Q: A protein surface that mixes charged side chains, prolines and exposed backbone poses a chemical problem: a binder has to cover the nonpolar parts without stranding polar groups away from water. How does an antibody Fv manage that on the CENP-V/GFA domain-containing protein from Betaproteobacteria?

The target is: MHQGSCHCGAVRLRLPSTPTVATKCNCSLCRRIGGPWVYFELGTVEFEGHPEHTVAYVQGDRTLSTIHCRTCGCVTHWEPLPPTPGTRHGVNLGNFDPALIASVRVRRFDGAETWTFLDE

The starting Fv is: VH: QVQLVQSGAEVKKPGSSVKVSCKASGYFFSSGNMNWVRQAPGQGLEYLGIIIILYGYTNYNEKFKGRVTITADKSTSTAYMELSSLRSEDTAVYYCARLVTTVSDDPGGIQVWGQGTMVTVSS VL: DVVMTQSPLSLPVTLGQPASISCRSSQSLINDYGEQTLYWFQQRPGQSPRRLIYQASNRDSGVPDRFSGSGSGTDFTLKISRVEAEDVGVYYCMQSSEGLRTFGQGTKLEIK

A: We can compare substitutions round by round against the parent, the best design so far. All structures and outcomes here come from predicting complexes and scoring their interfaces, not from measurement. Numbering is sequential along each chain.

Q: What does heavy Y55G do in the first round?

A: Heavy Y55, in CDR-H2, lies against target L42, E79 and P83 and hydrogen-bonds to E79. The glycine variant is a far poorer predicted binder, with no reliable placement on the target. Removing the side chain probably costs both the packing and the bond.

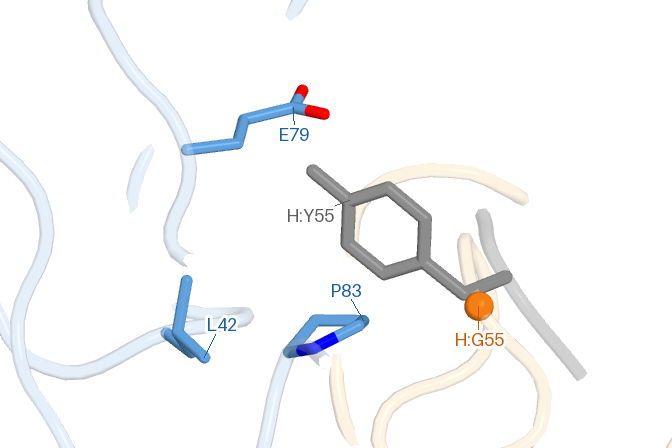
Heavy Y55G beside target L42, E79 and P83, with the old side chain gray, the new orange and target residues blue. Here and below, any dashes link polar atoms that lie close in one sampled model; the description keeps to bonds found in a majority of the models.

Q: And heavy I50W together with heavy L54F?

A: In the same loop, I50 touches target P85, and L54 meets target H50 and P51. The pair is much less likely to bind, by the model. Its position is uncertain; either aromatic ring might crowd the interface, but their effects cannot be separated.

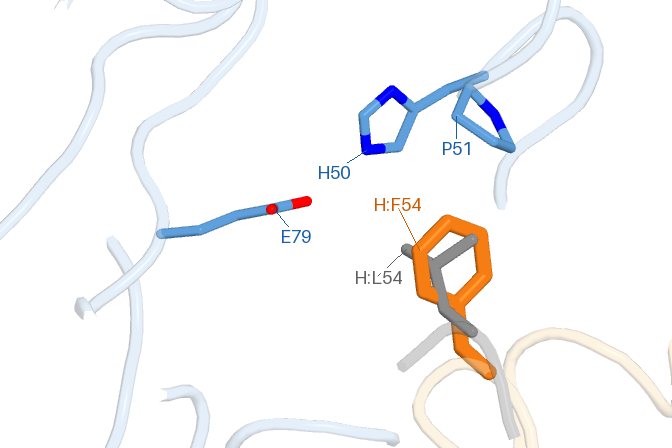
Heavy L54F with target H50, P51 and E79.

Q: What about heavy Y55K?

A: This replaces the ring that contacts target L42, E79 and P83, and the result is far inferior by the score. No dependable complex emerges. Lysine could in principle pair with glutamate, but a flexible cation apparently cannot stand in for tyrosine.

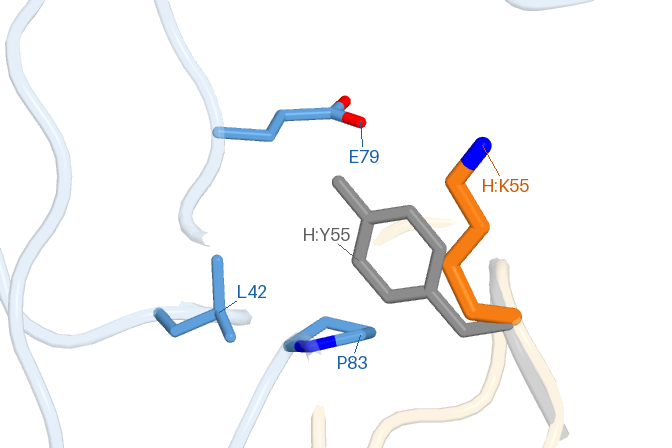
Heavy Y55K near target L42, E79 and P83.

Q: How do heavy Y27I and Y55L fare together?

A: Heavy Y27, in CDR-H1, rests on target E46, while heavy Y55 has its three partners. This is a much poorer predicted binder, without a settled orientation. Leucine's lack of a ring and hydroxyl may explain that, though Y27I could contribute.

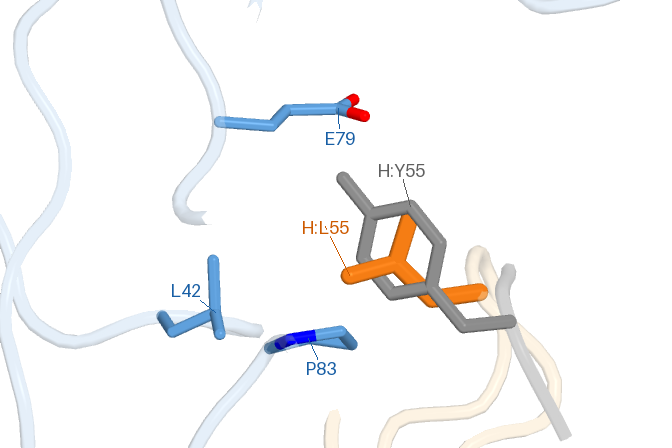
Heavy Y55L with target L42, E79 and P83.

Q: What happens with heavy S31D?

A: This CDR-H1 serine touches target E46 and F47 and hydrogen-bonds to the F47 backbone. With aspartate, the Fv is less likely to bind, by the model. The new contacts are uncertain, but target E46 plausibly repels the added charge, and the hydroxyl donor is gone.

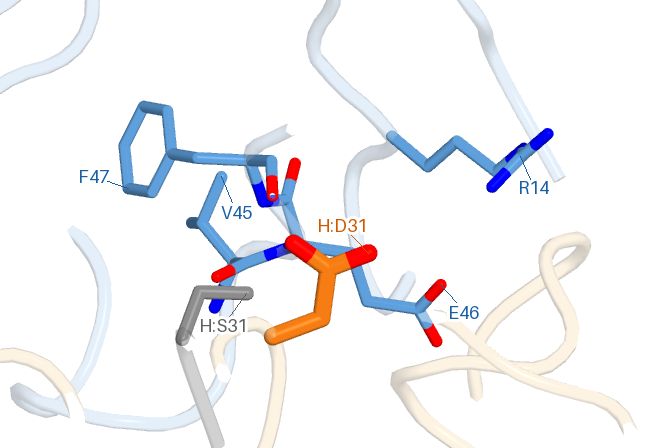
Heavy S31D, overlaid on the parent's pose, with target R14, V45, E46 and F47.

Q: And heavy Y57W?

A: Heavy Y57, in CDR-H2, lies along target P83 and T84. Tryptophan is markedly inferior by the score and yields no trustworthy arrangement. The larger ring may not fit beside this target loop.

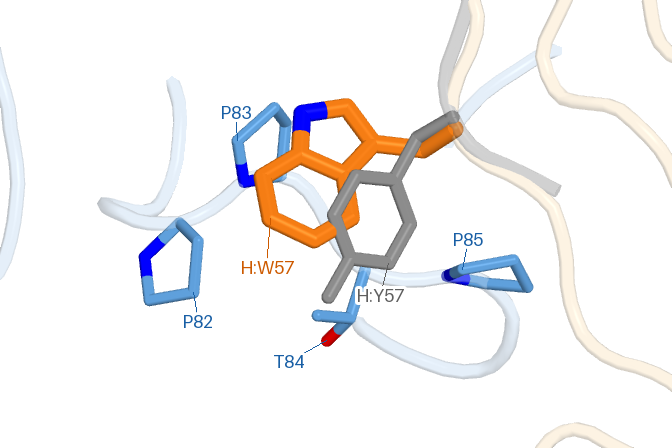
Heavy Y57W beside target P82, P83, T84 and P85.

Q: What does heavy Y55F show?

A: It removes only the hydroxyl that bonds to target E79, keeping the ring that meets target L42 and P83. The variant is a poorer predicted binder, though the drop is smaller than with glycine or lysine. Its placement is unresolved, but the comparison suggests that ring and hydroxyl both matter.

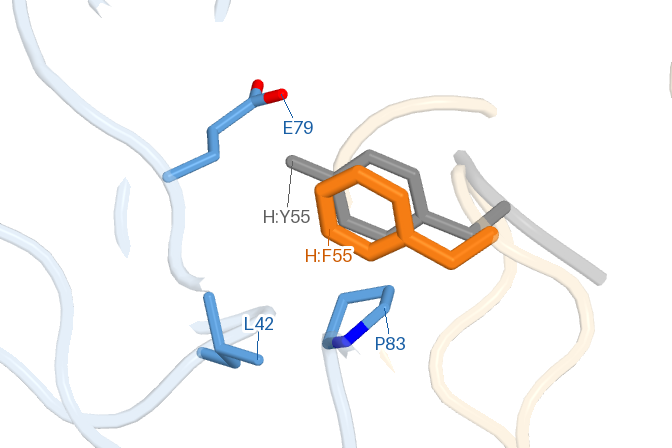
Heavy Y55F among target L42, E79 and P83.

Q: In CDR-H3, what about heavy T102R?

A: The threonine only grazes target S17. Arginine is about level by the score, so the parent stays. It bonds to the backbone of target Y39, while heavy F28 loses target R14 and heavy Y57 loses target T84. The gain and losses may cancel.

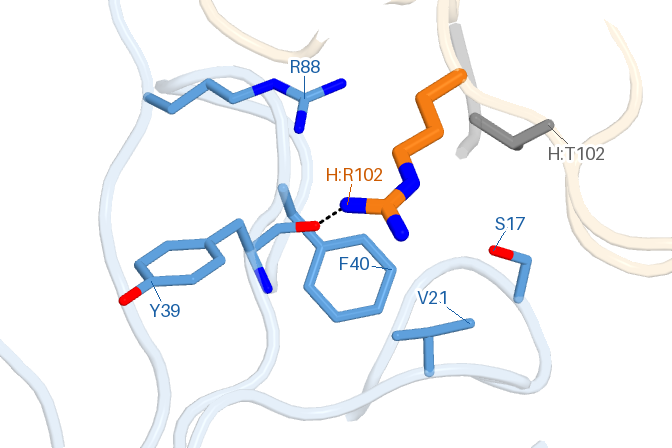
Heavy T102R with target S17, V21, Y39, F40 and R88.

Q: And next door, heavy V103I?

A: The valine contacts target F40. The variant is about as likely to bind, by the model, and is not kept. Isoleucine finds no consistent partner, and heavy F28 leaves target F47, so the valine's packing seems to count for little.

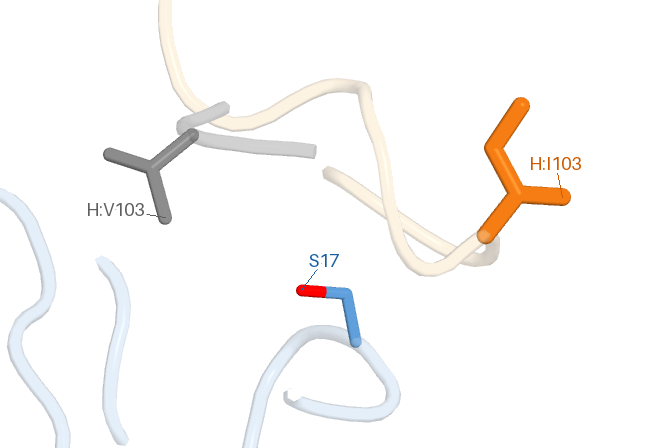
Heavy V103I near target S17, with the parent overlaid on the new pose.

Q: How does heavy L54Q compare?

A: The leucine sits against target H50 and P51. Glutamine makes a poorer predicted binder, with no well-defined complex. A polar amide is presumably less suited to covering those two rings.

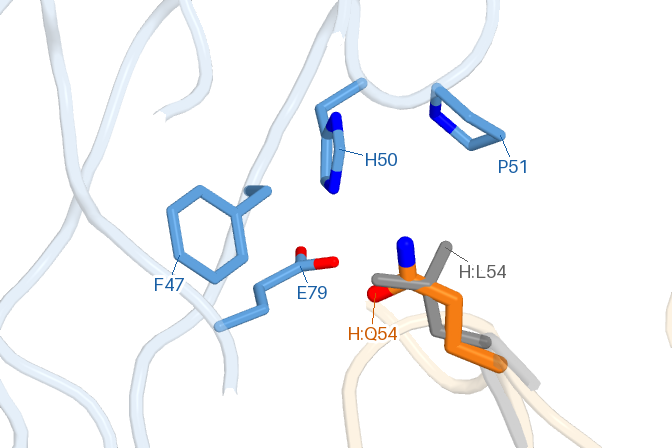
Heavy L54Q with target F47, H50, P51 and E79.

Q: What comes of heavy Y57S?

A: It removes the ring lying on target P83 and T84. This is a far better predicted binder and becomes the parent. Serine hydrogen-bonds to the backbone of target P83, and heavy R98 gains a bond to that of target G43, although heavy F28 loses its backbone bond to target E46. A small donor can probably reach a backbone that bulky rings hold at a distance.

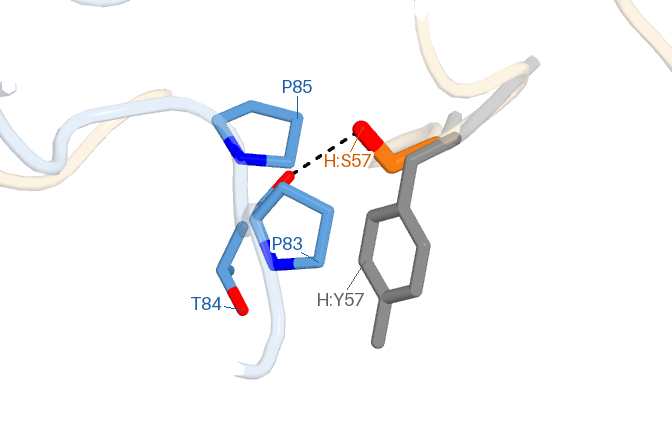
Heavy Y57S beside target P83, T84 and P85.

Q: On that parent, what does heavy F28I do?

A: Heavy F28, in CDR-H1, now touches target R14, E46 and E48. Isoleucine is superior by the score and is carried forward. It gives up R14, keeps both glutamates and regains the backbone bond to E46, perhaps because a smaller side chain lets the loop settle against the target strand.

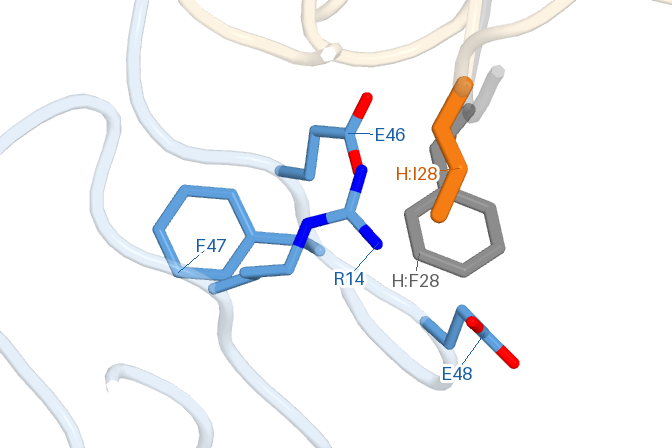
Heavy F28I with target R14, E46, F47 and E48.

Q: And heavy L54I with heavy S57N?

A: The leucine covers target H50 and P51, and the serine bonds to target P83. The combination is less likely to bind, by the model. Isoleucine keeps both contacts, but asparagine touches P83 without bonding, and heavy Y55 loses target L42. The missing bond is a plausible cause, although neither substitution is tested alone.

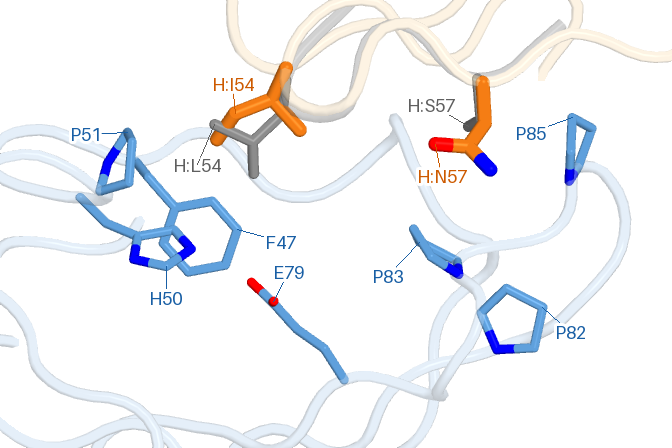
Heavy L54I and S57N with target F47, H50, P51, E79, P82, P83 and P85.

Q: What about heavy G32N?

A: This CDR-H1 glycine just brushes target G43. The substitution is inferior by the score. Asparagine hydrogen-bonds to target E46, and heavy R98 gains a salt bridge there, but bonds involving backbone disappear: heavy I28 to target E46, heavy S31 to target V45, and heavy R98 to target G43. Adding a side chain seems to disturb the neighbors' fit.

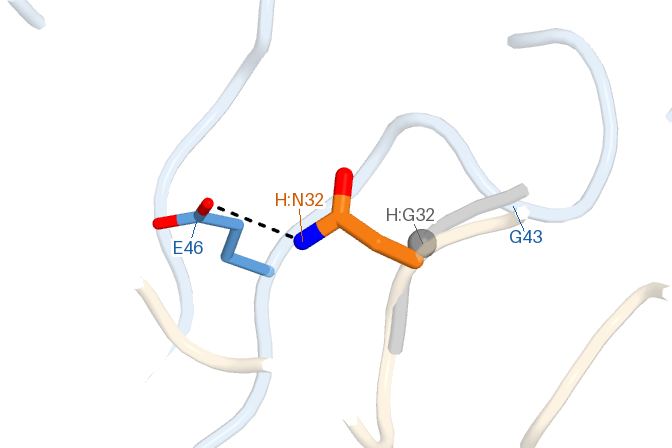
Heavy G32N near target G43 and E46.

Q: How do heavy V100F and light G34D fare?

A: Heavy V100, in CDR-H3, touches target T44; light G34, in CDR-L1, has no regular partner. The pair gives a better predicted binder, and both enter the parent. Phenylalanine spans target P16 and T44, while the aspartate makes no lasting target contact. Heavy N33 gains a bond to the target G43 backbone as heavy R98 loses one. The ring's reach is the likelier explanation, but an indirect light-chain effect remains possible.

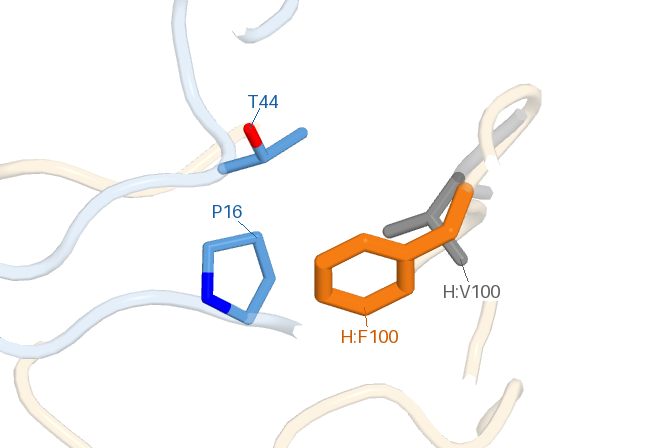
Heavy V100F with target P16 and T44.

Q: And heavy G32N combined with heavy F100I?

A: The glycine skims target G43, and the phenylalanine covers target P16 and T44. This variant is a poorer predicted binder than its parent. Asparagine again bonds to target E46, but isoleucine has no stable contact. Heavy S31 loses its bond to target V45, and target G43 loses a bond from heavy N33 and packing from heavy I52. G32N is unfavorable alone, so the share due to F100I is unclear.

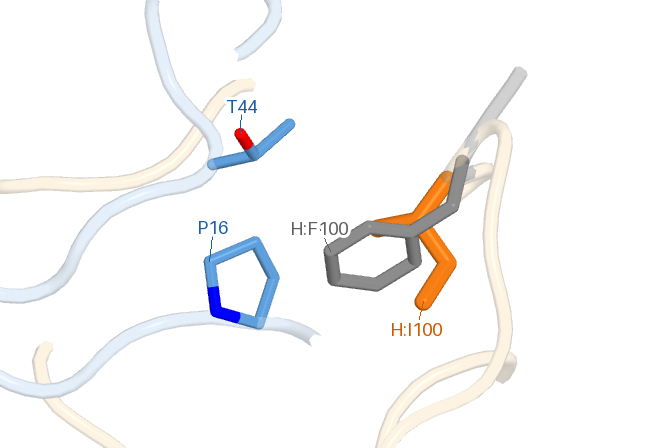
Heavy F100I with target P16 and T44.

Q: Which design is best overall?

A: The one carrying heavy F28I, Y57S and V100F with light G34D. It is far superior to the start by the score, and its interface is predicted with confidence.

Its sequence is: VH: QVQLVQSGAEVKKPGSSVKVSCKASGYIFSSGNMNWVRQAPGQGLEYLGIIIILYGSTNYNEKFKGRVTITADKSTSTAYMELSSLRSEDTAVYYCARLFTTVSDDPGGIQVWGQGTMVTVSS VL: DVVMTQSPLSLPVTLGQPASISCRSSQSLINDYDEQTLYWFQQRPGQSPRRLIYQASNRDSGVPDRFSGSGSGTDFTLKISRVEAEDVGVYYCMQSSEGLRTFGQGTKLEIK

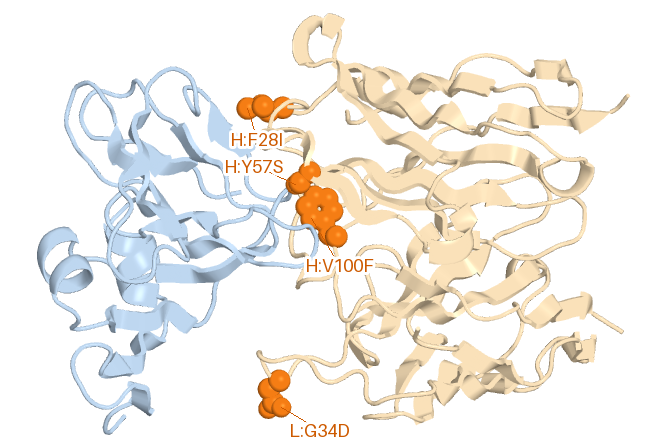
The whole complex, with the target pale blue, the binder pale orange and side chains that differ from the start as orange spheres.

Q: So what does this target want from a binder?

A: In CDR-H2, the predictions favor tyrosine at heavy 55, supplying a ring and a hydroxyl for target E79; nonpolar leucine at heavy 54, against target H50; and serine at heavy 57, a small donor for the target P83 backbone. Along the target strand around E46, they favor isoleucine at heavy 28, serine at heavy 31 and glycine at heavy 32, which together appear to preserve backbone hydrogen bonds. Phenylalanine at heavy 100 seems to suit target P16 and T44, though that evidence comes from paired substitutions.

The modelled complex also has salt bridges from heavy R98 to target E46, light R101 to target E41 and light E35 to target R88, none tested by substitution. The predictions disfavor replacing heavy Y55, or placing a large ring at heavy 57, an amide at heavy 32 or 54, or an acid at heavy 31.